Q: The target is a RelE/ParE family toxin from a Dyadobacter type II toxin-antitoxin system: MAAYRLKFTPEAILDISEASEYYESEKPGLGRRFKALVKGKLILIKESPLIYEVKYGDVRFAMVDFFPYSIHFTVNSPAHIIQVHAVLCQYRNPSKFWKGFDS

The starting antibody Fv, numbered sequentially along each chain, is: VH: QVQLVQSGAEVKKPGASVKVSCKASGYSIGQGSINWVRQAPGQGLEWMGWIFPVPGTTNYAQKVQGRVTMTADTSTSTAYMDLRSLRSDDTAVYYCAREDYKTHILGMDVWGQGTTVTVSS VL: DIVMTQTPLSLSVTPGQPASISCKSSQSVVNSFGINKLYWYLQKPGQPPQLLIYKASNRFSGVPDRFSGSGSGTDFTLKISRVEAEDVGIYYCMQALNGRYTFGQGTKVEIK

Here is the predicted structure of the unmutated complex.
């Protein structure tokens, strides 16, 4: 039985780097911690992608530990490919969240 | 409810060491950082450093660099501050305070009750 | 290290009157995301400090709206629109830029 492979959209890569840069700007090492927790969750997704509930269409969500972010992905079971589409903040506007304003 | 409860008062002689504990409840100490802040009698607040309990990364204030070690044990939900080569001007109340990363605040939102350390001959 | 200077160091206020505390930093406390890394704490008599204001102007949960923070860059102000007996204590500003924190000297607020 072949292992799943992770693939990332350009948008998902940018999502991770922007969030990591934000957290690093708050505290040295925090951006690295964010990336480590994303990577840890991706390892779990790769091992058992189908245990994560489909939320809309064919998209599944997995929460990043300790941070208000979720990983959005789809599973192509025949091809053994997991496509990571986005890593999104649970708040409506991430830049407003980072500055501490709600508008 | 989130709480930080610290160990009791200590009386030490110059040259000794002290280790103050800070036990967290109501949250996982791995989800944030723990700061240590001290206050000498009649004086203001002085930041000493912080620790990320996971993976154990620290950042110390220059004034105490080389004399302080901050550690954490996630299995007991307890952070520690060990200050060595004590001097009389280390006499202070020592506070632990957490920062949590699930919010956009990133400030010291929960504080321990403080631990009085007295250094006298 | 960034030096934080508070003025005045002591303030005696008639109940119901306003109070204003200045905090100035030796250099800008704005991070690369345009955020003022400036915090205000209150230490009531016999208590540990408590968070009042985060990121210059945001009230922490449960803080009454008579407290307001303002300013940017190097110059910051905490205002209490009407001082009450429970507001007595020592007020500290703190900068949190680059994960190396420094406090101001504190401003003691008393009731006349």
């Amino acid at each position: 039985m072949a292992a799943y492979r992770l693939k990332f959209t350009p948008e998902a890569i940018l999502d991770i780097s922007e969030a990591s840069e934000y957290y690093e700007s708050e505290k040295p090492g925090l951006g690295r911690r964010f990336k480590a927790l994303v990577k840890g969750k991706l390892i779990l997704i790769k091992e058992s992608p189908l245990i994560y509930e489909v939320k809309y269409g064919d998209v599944r969500f997995a929460m990043v530990d300790f941070f208000p972010y979720s990983i959005h992905f789809t599973v192509n079971s025949p091809a053994h490919i997991i496509q990571v589409h986005a890593v999104l903040c649970q708040y409506r506007n991430p830049s407003k969240f980072w500055k501490g304003f709600d508008s | 409810q989130v709480q930080l409860v610290q160990s009791g008062a200590e009386v030490k002689k110059p040259g000794a060491s002290v280790k103050v504990s800070c036990k967290a409840s109501g949250y996982s100490i791995g989800q944030g950082s723990i700061n240590w802040v001290r206050q000498a009698p009649g004086q203001g607040l002085e930041w000493m450093g912080w620790i990320f309990p996971v993976p154990g990364t620290t950042n110390y204030a220059q004034k105490v660099q080389g004399r302080v070690t901050m550690t954490a044990d996630t299995s007991t939900s307890t952070a520690y501050m060990d200050l060595r080569s004590l001097r009389s001007d280390d006499t202070a109340v020592y506070y632990c305070a957490r920062e949590d990363y699930k919010t956009h605040i990133l400030g010291m939102d929960v504080w321990g009750q403080g631990t009085t350390v007295t250094v006298s001959s | 290290d960034i030096v934080m200077t508070q003025t005045p160091l002591s303030l005696s206020v008639t109940p119901g009157q306003p109070a204003s505390i200045s905090c100035k930093s030796s250099q800008s406390v704005v991070n690369s995301f345009g955020i003022n890394k400036l915090y205000w704490y209150l230490q009531k008599p016999g208590q540990p400090p408590q968070l009042l204001i985060y990121k210059a102007s945001n009230r922490f949960s449960g803080v009454p709206d008579r407290f307001s923070g303002s300013g940017s860059g190097t110059d910051f102000t905490l205002k209490i629109s009407r001082v009450e007996a429970e507001d007595v204590g020592i007020y500290y500003c703190m900068q949190a830029l680059n994960g190396r924190y420094t406090f101001g000297q504190g401003t003691k607020v008393e009731i006349k």

A: All structures and binding effects here are computed predictions, not measurements.

Q: The first design is heavy p.Thr103Ser, in CDR-H3, where threonine only grazes target Phe97. What happens?

A: Predicted affinity is essentially unchanged, so the starting design remains the current lead. Serine grazes the same residue, and light Lys55 gains contact with target Lys99. The threonine methyl seems dispensable.

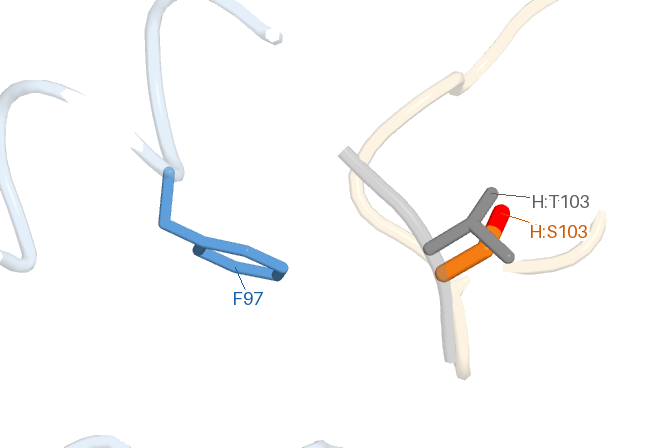
Heavy p.Thr103Ser beside target Phe97, with the old side chain gray, the new one orange and target residues blue. The close-ups each come from a single predicted structure, whose polar contacts are dashed; the text counts only contacts that most of the models share.

Q: Light Tyr101, in CDR-L3, hydrogen-bonds to target Lys27. What does light p.Tyr101Thr do?

A: It makes no clear difference to predicted binding and is not kept. Threonine has no stable target contact, and heavy Ser33 also loses its hydrogen bond to target Lys27, suggesting that neither bond is essential.

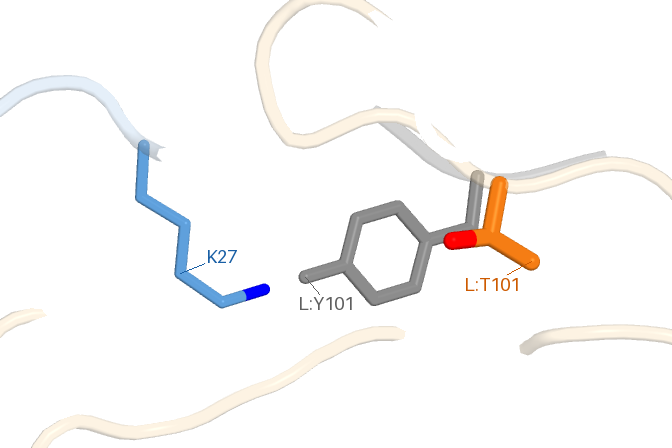
Light p.Tyr101Thr with target Lys27.

Q: And heavy p.Tyr101Phe? This CDR-H3 tyrosine rests against target Leu30 and Phe67.

A: Predicted affinity rises, making this the current lead. Phenylalanine keeps both contacts, although heavy Ser33 loses its bond to target Lys27. This hydrophobic patch probably suits a ring without a hydroxyl, which is costly to remove from water.

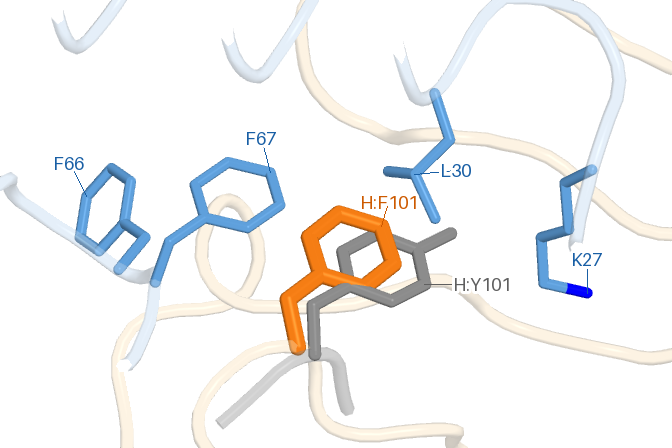
Heavy p.Tyr101Phe among target Lys27, Leu30, Phe66 and Phe67.

Q: Heavy Glu99, in CDR-H3, forms a salt bridge with target Lys27. How does heavy p.Glu99Gln fare?

A: It is predicted to weaken binding, so glutamate stays. Glutamine finds no consistent partner, and the antibody sits differently on the target. Since the two side chains are similar in size, the missing charge is the likely cause.

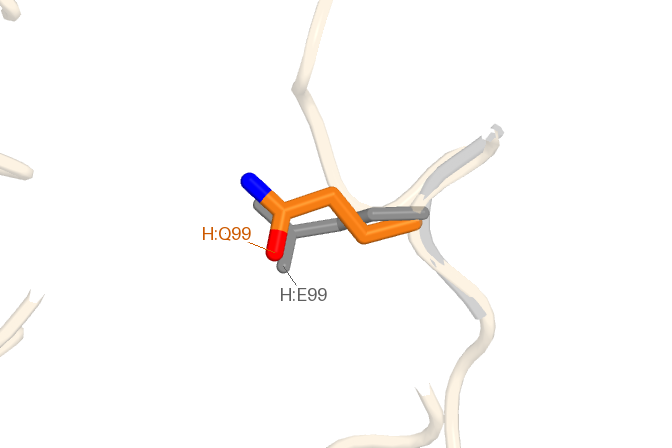
Heavy p.Glu99Gln, with the old binder overlaid on the new pose.

Q: What if heavy p.Glu99Val replaces that same salt-bridging glutamate?

A: The predicted loss is large, and the mutation is dropped. No reliable binding arrangement emerges, so new contacts cannot be assigned. Valine offers neither charge nor side-chain hydrogen bonding, which may explain why it fares worse than glutamine.

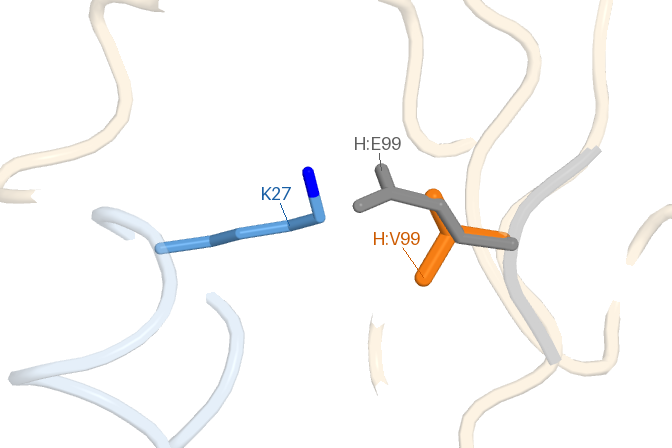
Heavy p.Glu99Val overlaid on the earlier design's pose, with target Lys27.

Q: In the current lead, heavy Thr103 lightly brushes target Tyr91. What about heavy p.Thr103Gly?

A: Predicted affinity falls, and threonine stays. Glycine just reaches target Phe97, while light Asn58 gains contact with target Gly100. Given that serine is tolerated, glycine may make CDR-H3 too flexible.

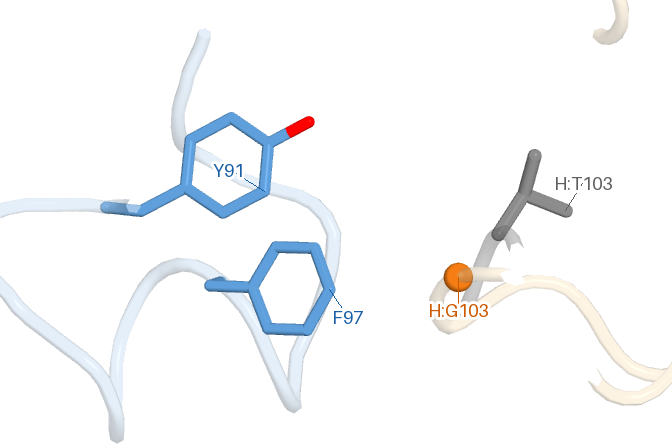
Heavy p.Thr103Gly with target Tyr91 and Phe97.

Q: Light p.Tyr101Arg again replaces the tyrosine that hydrogen-bonds to target Lys27. What follows?

A: A large predicted loss, leaving the current lead in place. The binding pose changes, and arginine holds no lasting contact. Threonine gives up the same bond harmlessly, so the trouble is probably a long, positive side chain near the target's lysine.

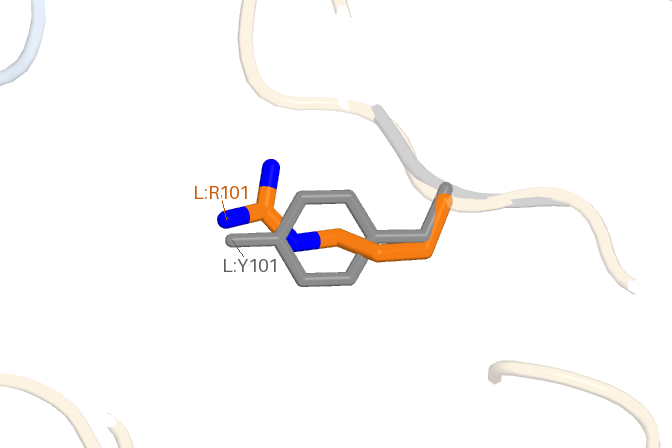
Light p.Tyr101Arg, with the old binder overlaid on the new pose.

Q: Heavy Phe52, in CDR-H2, lies against target Lys27, Gly29 and Leu30. What is the effect of heavy p.Phe52Gly?

A: Predicted affinity falls sharply, so phenylalanine stays. Glycine scarcely reaches target Lys27. Heavy Pro53, Val54 and His104 pick up contacts, but Val54 stops packing against target Arg33, and light Lys55 loses its salt bridge to target Glu26. The rearrangement apparently cannot replace the ring.

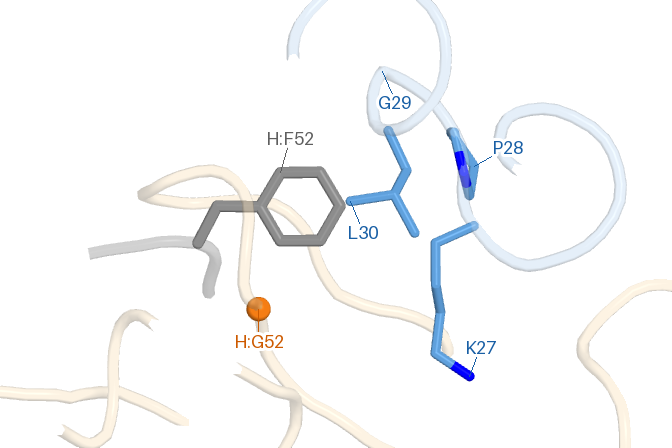
Heavy p.Phe52Gly beside target Lys27, Pro28, Gly29 and Leu30.

Q: Heavy Gly30, in CDR-H1, has only glancing contact with target Arg33 and Phe66. How does heavy p.Gly30Glu compare?

A: It is predicted to strengthen binding and joins heavy Phe101 in the current lead. Glutamate forms a salt bridge with target Arg33 and leans on Phe66. Both charge pairing and added packing plausibly contribute.

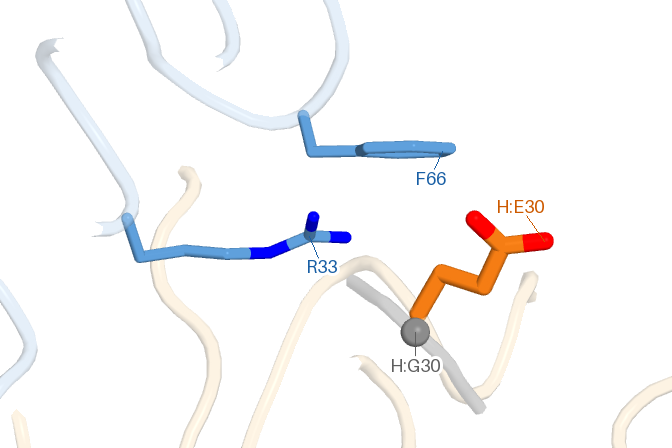
Heavy p.Gly30Glu with target Arg33 and Phe66.

Q: What about light p.Ser32Phe, in CDR-L1, where serine skims target Ser25?

A: It brings a large predicted loss and is set aside. Phenylalanine finds no settled contact, and light Ile35 loses its packing against target Tyr22. The bulky ring may disturb the loop that positions its neighbors.

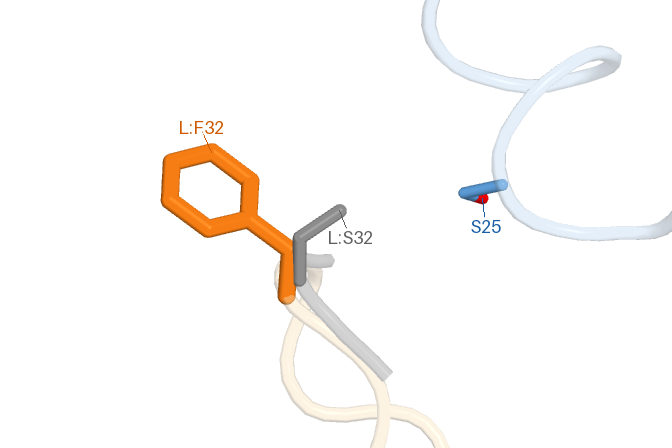
Light p.Ser32Phe with target Ser25.

Q: Heavy Val54, in CDR-H2, meets target Arg33 through packing and a backbone hydrogen bond. What does heavy p.Val54Asn change?

A: Predicted affinity stays about level, and valine is retained. Asparagine preserves both interactions, which fits a bond made by the backbone. Heavy His104 gains contact with target Asp102, and light Phe33 and Ile35 with target Trp98, without clear benefit.

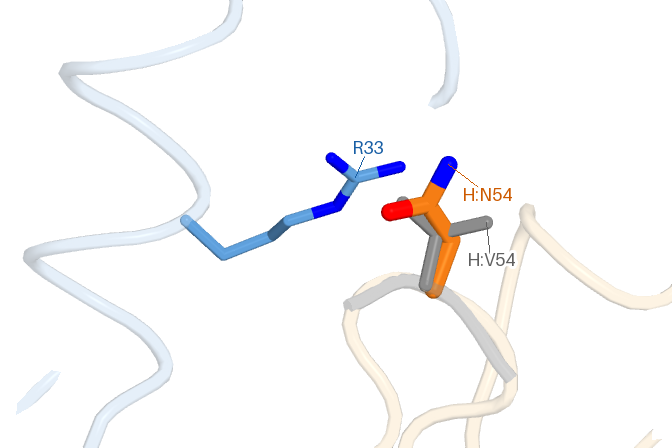
Heavy p.Val54Asn with target Arg33.

Q: Heavy Trp50, also in CDR-H2, presses against target Lys27. How does heavy p.Trp50His do?

A: It is predicted to weaken binding greatly, so tryptophan stays. The antibody adopts another pose, with histidine only grazing target Pro10. The larger ring may be needed to support the lysine's hydrocarbon stem.

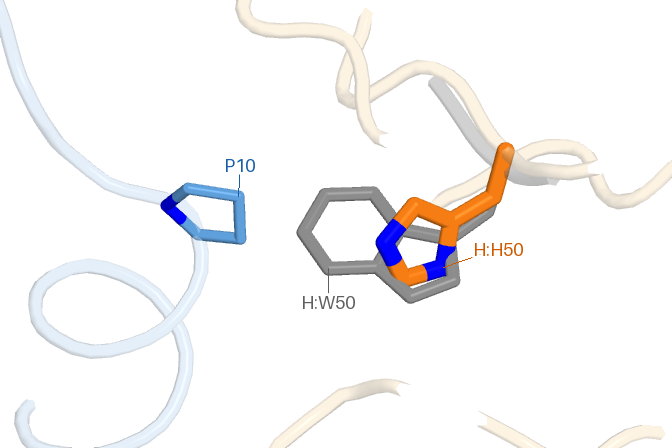
Heavy p.Trp50His near target Pro10, with the old binder overlaid on the new pose.

Q: In CDR-H3, heavy Lys102 lies against target Phe66. What comes of heavy p.Lys102Phe?

A: A predicted loss, so lysine is kept. Phenylalanine instead contacts target Phe67, Pro68 and Gln90, and its backbone hydrogen-bonds to target Tyr91. These added contacts do not explain the result, though leaving Phe66 may matter.

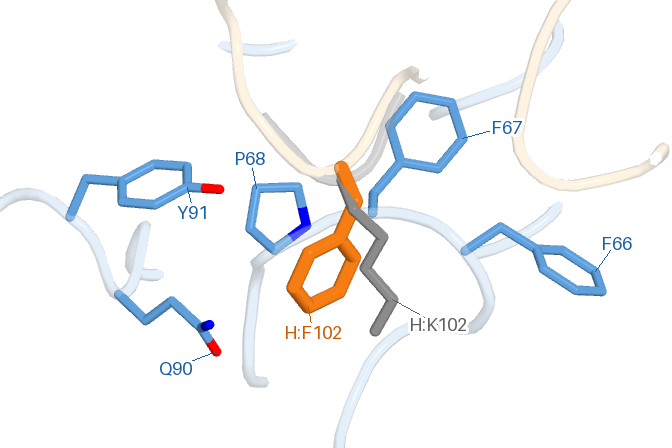
Heavy p.Lys102Phe among target Phe66, Phe67, Pro68, Gln90 and Tyr91.

Q: And heavy p.Thr103Arg, at the threonine that brushes target Tyr91?

A: Predicted affinity falls steeply, and the current lead stands. Arginine has no stable partner, and heavy Val54 loses its backbone bond to target Arg33, although contacts form elsewhere with target Glu26, Lys27 and Leu30. Taken with serine and glycine, this suggests that a small hydroxyl-bearing side chain best supports the loop.

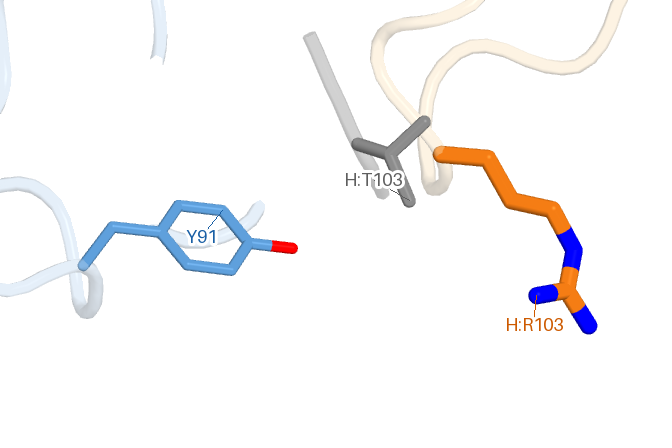
Heavy p.Thr103Arg with target Tyr91.

Q: Light Gly99, in CDR-L3, sits just within reach of target Glu26 and Pro28. What happens with light p.Gly99Arg?

A: Binding is predicted to weaken, so glycine stays. Arginine merely skims target Pro28 and forms no salt bridge with Glu26. Light Asn31 and Lys37 gain hydrogen bonds to the target backbone, so the contacts leave the loss unexplained.

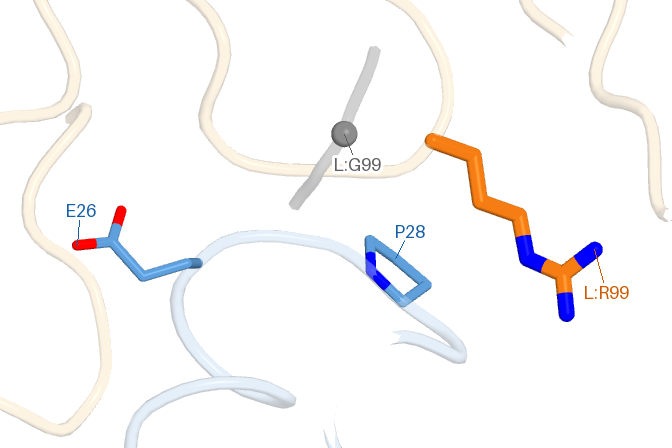
Light p.Gly99Arg with target Glu26 and Pro28.

Q: Heavy His104, in CDR-H3, now contacts target Tyr22, Tyr23 and Phe101, and hydrogen-bonds to target Tyr23 and the Gly100 backbone. What does heavy p.His104Phe do?

A: It gives a predicted gain and is carried into the current lead. Phenylalanine forgoes those bonds and nestles among target Tyr22, Tyr23, Pro68, Tyr69, Tyr91, Phe97 and Trp98. Light Phe33 and Ile35 also gain packing against target Trp98, and Ile35 against target Lys99. This largely aromatic pocket seems to prefer a nonpolar ring.

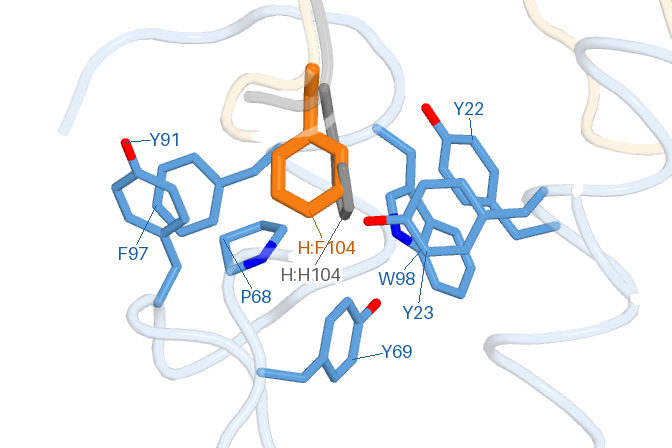
Heavy p.His104Phe among target Tyr22, Tyr23, Pro68, Tyr69, Tyr91, Phe97 and Trp98.

Q: With heavy Phe104 surrounded by those rings, how does heavy p.Phe104Gly compare?

A: Predicted affinity falls, and phenylalanine stays. Glycine makes only faint contact with target Phe97, Trp98 and Gly100, while light Asn58 picks up target Phe101. Emptying the pocket is the likely cost.

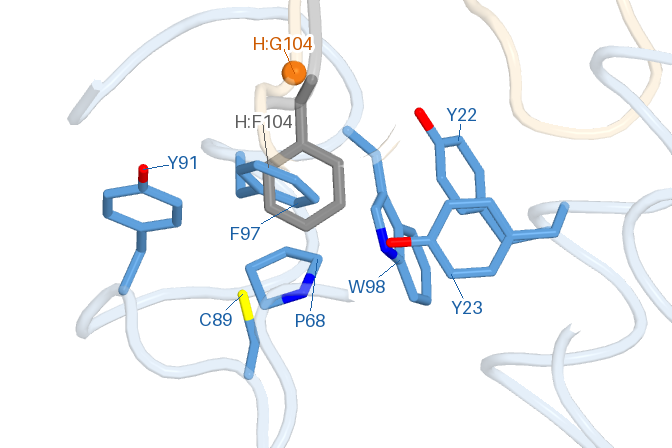
Heavy p.Phe104Gly among target Tyr22, Tyr23, Pro68, Cys89, Tyr91, Phe97 and Trp98.

Q: Which design ranks highest overall?

A: The one combining heavy p.Gly30Glu, p.Tyr101Phe and p.His104Phe. It shows a large predicted gain over the start, with a confidently modelled interface. Its sequence is: VH: QVQLVQSGAEVKKPGASVKVSCKASGYSIEQGSINWVRQAPGQGLEWMGWIFPVPGTTNYAQKVQGRVTMTADTSTSTAYMDLRSLRSDDTAVYYCAREDFKTFILGMDVWGQGTTVTVSS VL: DIVMTQTPLSLSVTPGQPASISCKSSQSVVNSFGINKLYWYLQKPGQPPQLLIYKASNRFSGVPDRFSGSGSGTDFTLKISRVEAEDVGIYYCMQALNGRYTFGQGTKVEIK

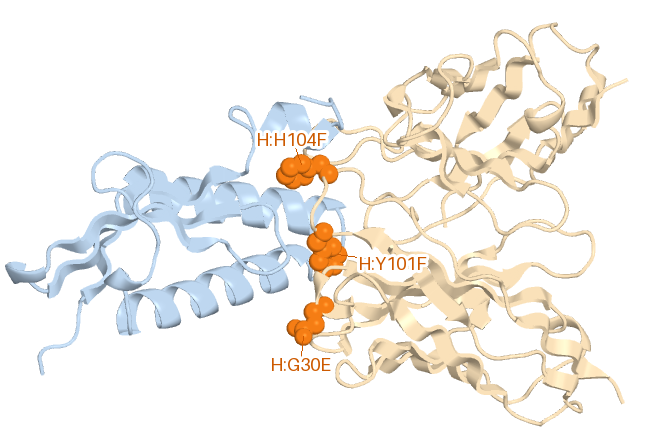
The final complex, with the target pale blue, the binder pale orange and side chains that differ from the start as orange spheres.

Q: What does this target want from a binder?

A: The predictions favor nonpolar rings at heavy 101, against target Leu30 and Phe67, and at heavy 104, in the aromatic pocket. They favor glutamates at heavy 30 and 99, paired with target Arg33 and Lys27 respectively, and large aromatics at heavy 50 and 52 beside that lysine.

In the model, light Phe33 and Ile35 cover target Tyr22 and Trp98, while light Lys37 and Lys55 pair with target Glu26, though no mutation tests these positions directly.

The predictions also favor keeping lysine at heavy 102, threonine or serine at heavy 103, and small residues at light 32 and 99. They argue against removing the charge at heavy 99, shrinking the interface rings of the heavy chain, or placing arginine near target Lys27.